# Designing a minibinder for a Coxiella burnetii DUF4145 protein

The target is a DUF4145 domain-containing protein from Coxiella burnetii, possibly a single domain of it.

Target sequence: MKRKKDKVDVDKIQQTIEFYIDQAEKCASHGLYFSACVTYGAALEGMLLSFFLCNLTDDDEMPSLQEVRSVDLYSMIEECVSNNVFNQSKIIPGIQSNLIHDIREIRNLIHPSRRAYFCKKIDRNMYAKVKNTFDDIAEHLFYWMTGDCEIE

Starting binder, 94 residues: SNIIAYFLIVVPIIKVMKQILKNGEPNLKDQMKEVKKLLVEFFKKGGDKESLKKVLDKLEKVSKILQDNPDGLSKDQKKEIKKIIKEIKKILKS

The two are predicted to dock like this:
């Protein structure tokens, strides 16, 4: 028997996305571009999770927190690619999956062994690329959720 | 950014719309389909307040239909629509 407090609450995920974006923007406003980019990577994980729970999780049964916590960002990106989430819109250009995985790799720089050997500078230009790709992902998710409404 | 605010609005609308399309009356289903069309238009126009007001107006009509028909849908769906209306009103004031 599942306990009520073990089920994922999509509203809490949504609030966490908003919190991460607010934090990333504050970091960027102070020139802390590494922290801003890593935090956008965490927000991307939340955004894809929220998308799956509302659109690809059918029926009334929500997964447990343990089930959700076993799903990683790599797998969620690949599932979106398999469902053509980022390449089927008639309104906006598709997103190459390697650009989305670039954000995942930047988020992984929270691990010191990866950060220490990362040779690219995470500066204002990298932040702009991460933010623009994040916004493009959100736009694709929005059109997927609302359908291809070119008519009407 | 504006895109993220729109994503955060759309997710709860889709949740309520799935419930209405599964179990709602035909008129309520038609109104929610119109909400979806207005959301797409709002996004295509760059997220302007006039288009968002149209989404709000339609959601308020849905809320009134739910209030006038107390036996039609669950109390949870009525609560969700009212919560969404409040969030859009906050965005329109900012």
């Amino acid at each position: 028997m599942k306990r009520k407090k073990d089920k994922v609450d999509v509203d809490k995920i949504q609030q966490t996305i908003e919190f991460y974006i607010d934090q990333a923007e504050k970091c960027a406003s102070h020139g802390l571009y590494f922290s801003a980019c890593v935090t956008y990577g965490a927000a991307l994980e939340g955004m894809l999770l929220s998308f799956f729970l509302c659109n690809l999780t059918d029926d009334d049964e929500m997964p447990s927190l343990q089930e959700v916590r076993s799903v990683d960002l790599y797998s969620m990106i690949e599932e979106c690619v398999s469902n053509n989430v980022f390449n089927q819109s008639k309104i906006i250009p598709g997103i190459q999956s390697n650009l989305i995985h670039d954000i995942r790799e930047i988020r992984n720089l929270i691990h010191p062994s990866r950060r220490a050997y990362f040779c690219k500078k995470i500066d204002r230009n990298m932040y702009a690329k991460v933010k623009n790709t994040f916004d493009d992902i959100a736009e694709h998710l929005f059109y997927w959720m609302t359908g291809d409404c070119e008519i009407e | 950014s504006n895109i993220i605010a729109y994503f955060l609005i759309v997710v709860p609308i889709i949740k309520v719309m799935k419930q209405i399309l599964k179990n709602g009356e035909p008129n309520l289903k038609d109104q929610m389909k119109e909400v979806k069309k207005l959301l797409v238009e709002f996004f295509k126009k760059g997220g302007d307040k006039e288009s968002l007001k149209k989404v709000l107006d339609k959601l308020e009509k849905v809320s009134k239909i739910l209030q006038d028909n107390p036996d039609g849908l669950s109390k949870d769906q009525k609560k969700e629509i009212k919560k969404i209306i409040k969030e859009i009103k906050k965005i329109l004031k900012s």

All structures and binding effects here are computed, not measured.

The site is mostly helical. Binder helix 1 lies across a hydrophobic target surface that includes I21, M47, F134, L141, F142 and M145, bordered by acidic D11, E18, D135 and E139. Binder helix 2 meets the target around F142, Y143 and T146. Each step mutates the baseline, meaning the best design so far, and is compared with it.

## 1. F7M and K15I

The binder takes F to M at position 7 and K to I at position 15, both in helix 1. F7 rests against target M47, L141 and M145, while K15 grazes target V10, D11 and C54.

The mutations compromise predicted affinity and are dropped. No reliable pose emerges. Losing the aromatic ring from a hydrophobic patch is a plausible cause, but neither mutation is tested alone.

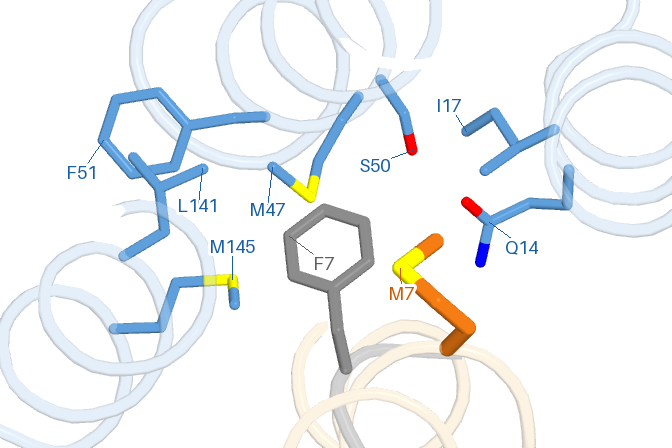
F to M at position 7, overlaid on the earlier pose, with the old side chain gray, the new one orange, and target residues including M47, L141 and M145 blue. Here and below, any dashes link polar atoms that lie close in one sampled model; a bond that most other predictions lack is treated as absent in the text.

## 2. K36M

The binder is changed by K to M at position 36, where the helix 2 lysine brushes target T146 and C149.

What follows for predicted binding is essentially no net effect, so the baseline stays. M36 settles against target T146, and binder V40 reaches target I151, but this extra packing apparently adds little.

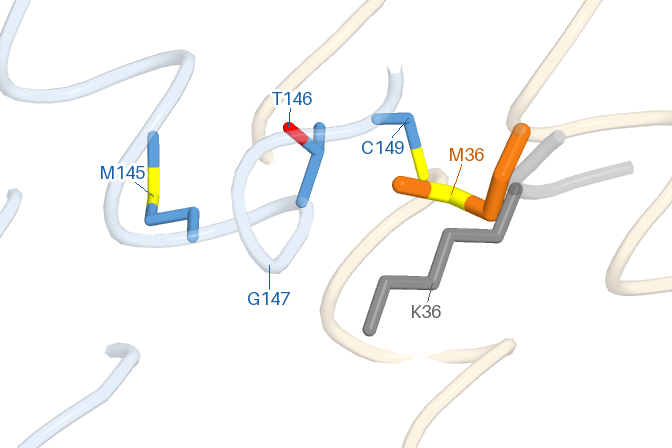
K to M at position 36, near target T146 and C149.

## 3. V10F and F43M

This step pairs V to F at position 10 with F to M at position 43. Binder V10, in helix 1, contacts target F142, M145 and T146. F43, in helix 2, contacts target E139, F142 and Y143.

The computed verdict is roughly neutral for binding, and neither is kept. F10 retains only target F142, while M43 retains F142 and Y143. Binder K15 gains a salt bridge to target D59, and binder K18 loses its hydrogen bond to the target C54 backbone. Gains and losses may cancel.

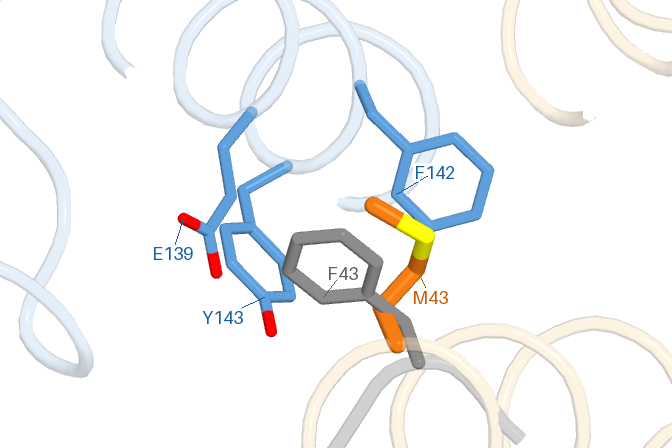
F to M at position 43, with target E139, F142 and Y143.

## 4. V40A

The mutation V to A at position 40 shortens a helix 2 side chain that leans on target T146.

The variant shows far better predicted binding and becomes the baseline. A40 only skims target T146, binder V11 gains target S50, and binder K18 loses its bond to target C54. Removing a branched side chain may let the helices seat more comfortably, and alanine favors helix formation, though the contacts alone do not explain so large a gain.

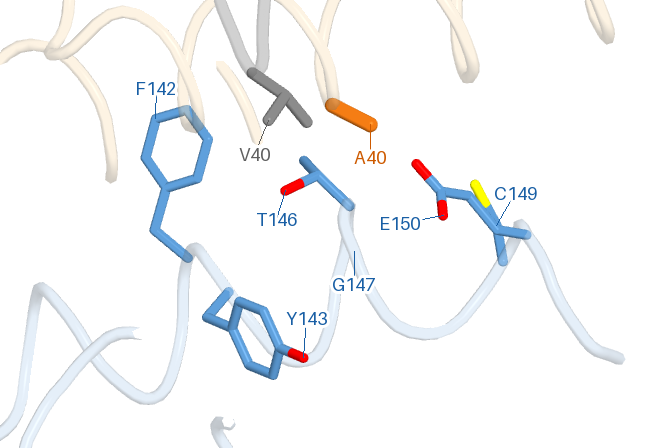
V to A at position 40, near target Y143, T146 and C149.

## 5. L39Y

Next comes L to Y at position 39 in helix 2. In the baseline, this leucine lies against target T146.

The variant is expected to bind far less strongly and is discarded. It cannot be placed confidently on the target. One inference is that the bulkier, more polar tyrosine does not fit where helix 2 approaches the target closely.

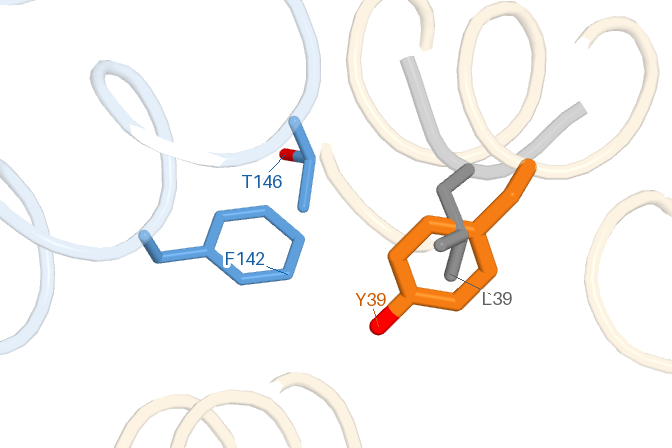
L to Y at position 39, with target F142 and T146.

## 6. P12R

Helix 1 receives P to R at position 12, where proline makes only glancing contact with target Q14.

This binder outperforms the baseline in modelled binding and replaces it. R12 forms a salt bridge with target D11. Binder V10 and K15 gain packing against target T146 and V10, respectively, and binder K18 hydrogen-bonds to target N55. The charge pair may help, but so may removing proline, which interrupts helical hydrogen bonding.

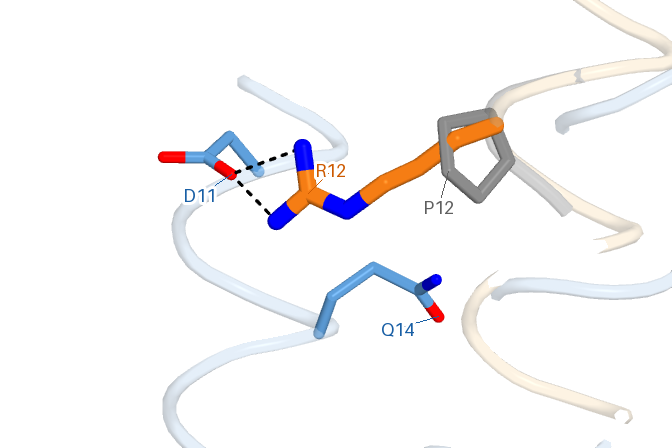
P to R at position 12, with target D11 and Q14.

## 7. I14V

The mutation I to V at position 14 trims one carbon from a helix 1 residue touching target C54 and M145.

It compromises predicted affinity, so the baseline stands. V14 keeps both partners, but binder K15 and K18 lose the contacts they have just gained, while others form, including a hydrogen bond from binder Q19 to target D59. The cost may come from this rearrangement.

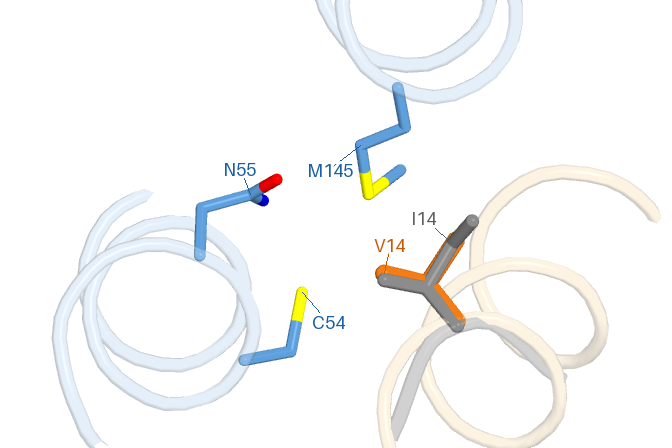
I to V at position 14, with target C54, N55 and M145.

## 8. L8F

The binder is changed by L to F at position 8. This helix 1 leucine nestles against target Q14, I17 and E18, and its backbone hydrogen-bonds to Q14.

What follows is a large impairment of predicted binding, and leucine stays. F8 touches the same residues but loses the hydrogen bond, and binder K15 and K18 again lose contacts. The rigid ring probably disturbs how helix 1 sits.

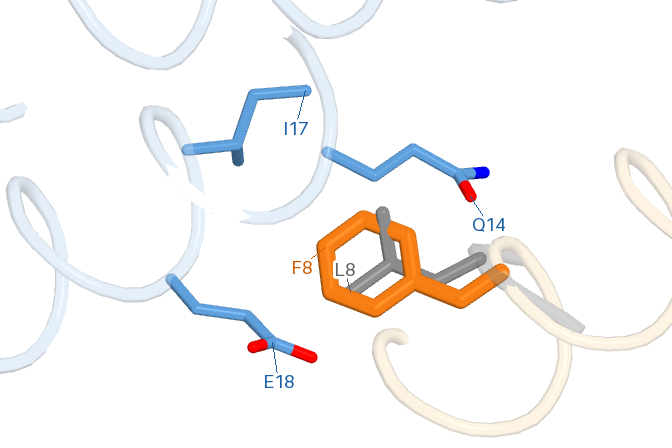
L to F at position 8, with target Q14, I17 and E18.

## 9. L8F, I14V and K29E

This step combines L to F at position 8, I to V at position 14 and K to E at position 29. L8 and I14 have the partners just described, while K29, in helix 2, has no lasting target contact.

The computed verdict is destabilizing for binding, and the set is dropped. F8 trades target E18 for S50 and lacks the backbone hydrogen bond, V14 keeps only target C54, and E29 finds no steady partner. The loss is milder than with F8 alone, suggesting that the effects do not simply add.

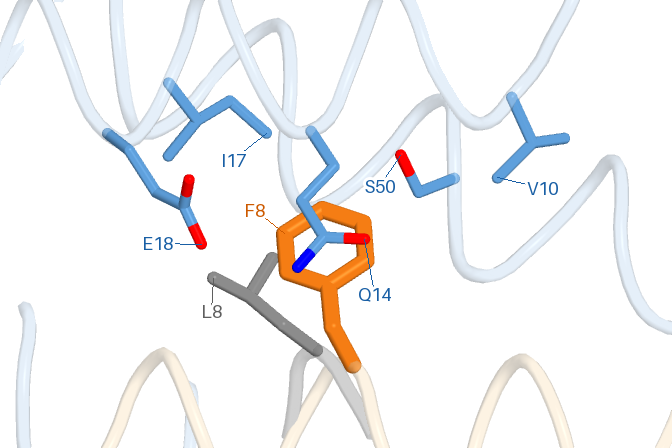
L to F at position 8, near target Q14, I17, E18 and S50.

## 10. I4V, V10A and I14V

Three helix 1 side chains shrink: I to V at position 4, V to A at position 10 and I to V at position 14. Binder I4 touches target I21 and F134, binder V10 touches target F142, M145 and T146, and binder I14 touches target C54 and M145.

The variant shows better predicted binding, and all three enter the baseline. V4 keeps target F134, A10 keeps target F142 and M145, and V14 keeps target M145. Binder I3 trades target A138 for F142, and binder V11 gains target C54. A slimmer helix face may fit better, but no single mutation can be credited, and V14 alone is unfavorable in step 7.

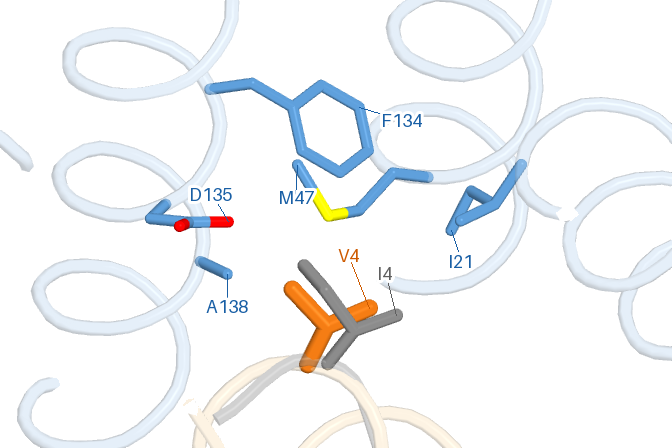
I to V at position 4, near target I21, F134 and A138.

## 11. F43R

Helix 2 receives F to R at position 43, whose ring now lies against target F142, M145, T146 and C149.

The variant is expected to bind less strongly and is set aside. R43 contacts target F142, Y143 and T146 and hydrogen-bonds to the Y143 backbone, while binder R12 loses a salt bridge to target E18. The new bond probably cannot repay placing a charge on a largely nonpolar surface.

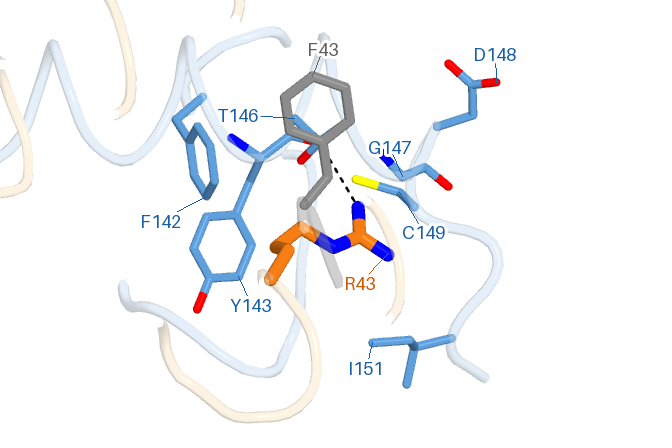
F to R at position 43, near target F142, Y143 and T146.

## 12. K82E

The mutation K to E at position 82 reverses the charge of a helix 4 residue with no persistent target contact.

This binder underperforms the baseline in modelled binding and is not kept. E82 also lacks a steady partner, while binder R12 loses target Q14 and E18. Direct contacts at position 82 do not explain the result.

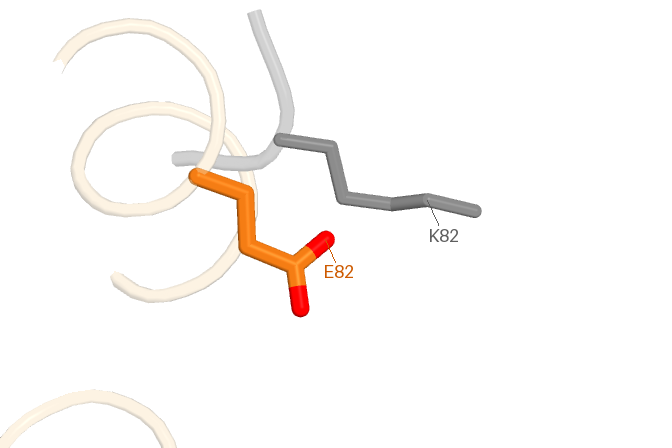
K to E at position 82, with no target residue close enough to draw.

## 13. R12E and K15E

Helix 1 takes R to E at position 12 and K to E at position 15. R12 forms salt bridges with target D11 and E18 and touches Q14. K15 touches target V10 and hydrogen-bonds to the target L56 backbone.

The mutations boost predicted affinity and join the baseline. The pose shifts: E15 lies against target V10 and C54, and binder I3, V4 and L8 regain target A138, I21 and Q14, respectively. E12 sits near the like-charged target D11, so better seating may outweigh both repulsion and the lost salt bridges. This also suggests that removing proline matters in step 6.

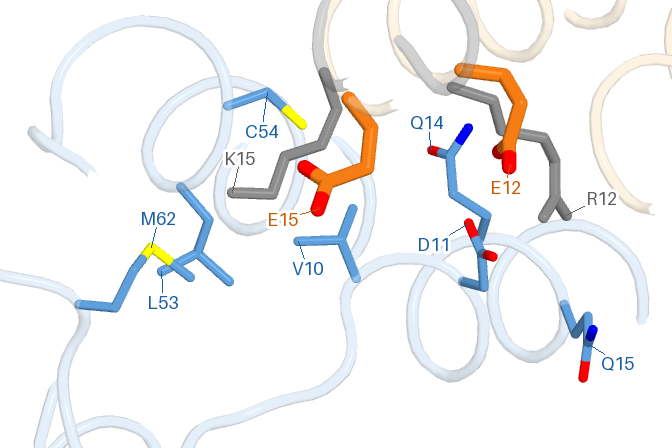
R to E at position 12 and K to E at position 15, near target V10, D11, Q14 and C54.

## 14. A10R

The binder is changed by A to R at position 10, where the helix 1 alanine tucks against target F142 and M145.

What follows is severe impairment of predicted binding, so alanine stays. No dependable pose is found. A long, charged side chain probably cannot be accommodated against these hydrophobic residues.

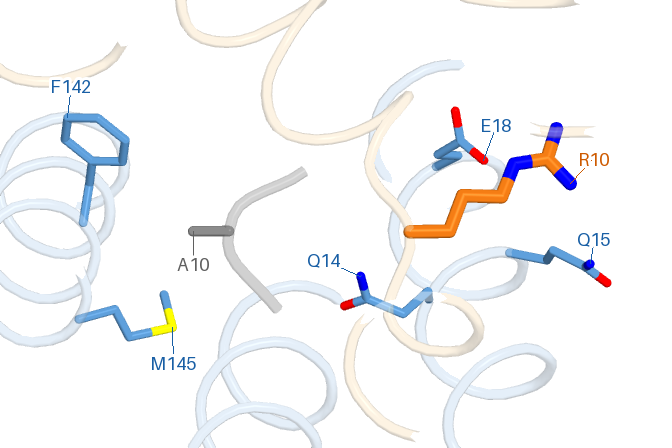
A to R at position 10, overlaid on the earlier pose, with target residues including F142 and M145.

## 15. F43V

Helix 2 takes F to V at position 43. In the current pose, the ring spans target E139, F142 and Y143.

The computed verdict is strongly destabilizing for binding, and phenylalanine stays. V43 reaches only target F142, binder I3 loses that same partner, and binder K18 loses a salt bridge to target D59. Valine is probably too short to cover this patch.

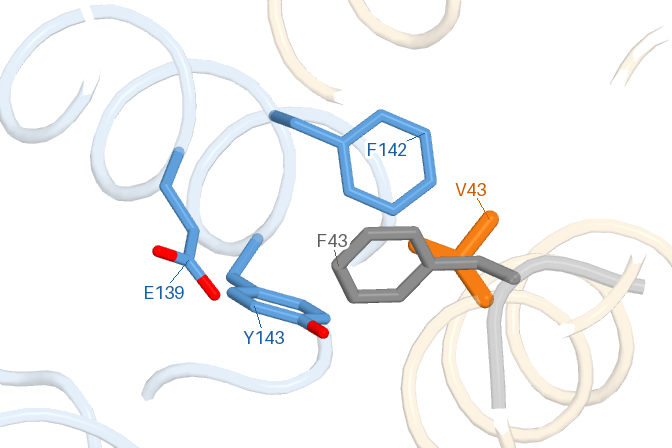
F to V at position 43, with target E139, F142 and Y143.

## What this target wants

The best design comes from step 13 and is predicted to bind far better than the start. Its changed residues are V4, A10, E12, V14, E15 and A40.

Final sequence: SNIVAYFLIAVEIVEVMKQILKNGEPNLKDQMKEVKKLLAEFFKKGGDKESLKKVLDKLEKVSKILQDNPDGLSKDQKKEIKKIIKEIKKILKS

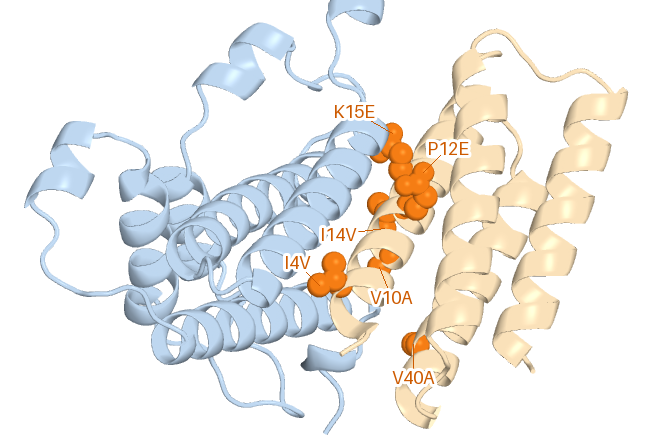
The final complex, with the target pale blue, the binder pale orange and side chains that differ from the start as orange spheres.

The predictions favor a hydrophobic helix 1 face built from binder I3, V4, F7, L8, A10, V11 and V14. Binder F7 sits among target M47, F51, L141 and M145, and leucine at position 8 preserves a backbone hydrogen bond to target Q14. At the edge, binder K18 pairs with target D59, and glutamates at binder positions 12 and 15 are favored as a pair despite the acidic surroundings. On helix 2, the predictions favor alanine at 40, leucine at 39 and a large nonpolar side chain at 43 to cover target F142 and Y143.

They disfavor arginine at binder position 10 or 43, valine at 43, phenylalanine at 8, tyrosine at 39, proline at 12 and glutamate at 82. Overall, they appear to reward well-seated helices more than added bulk or any single charge pair.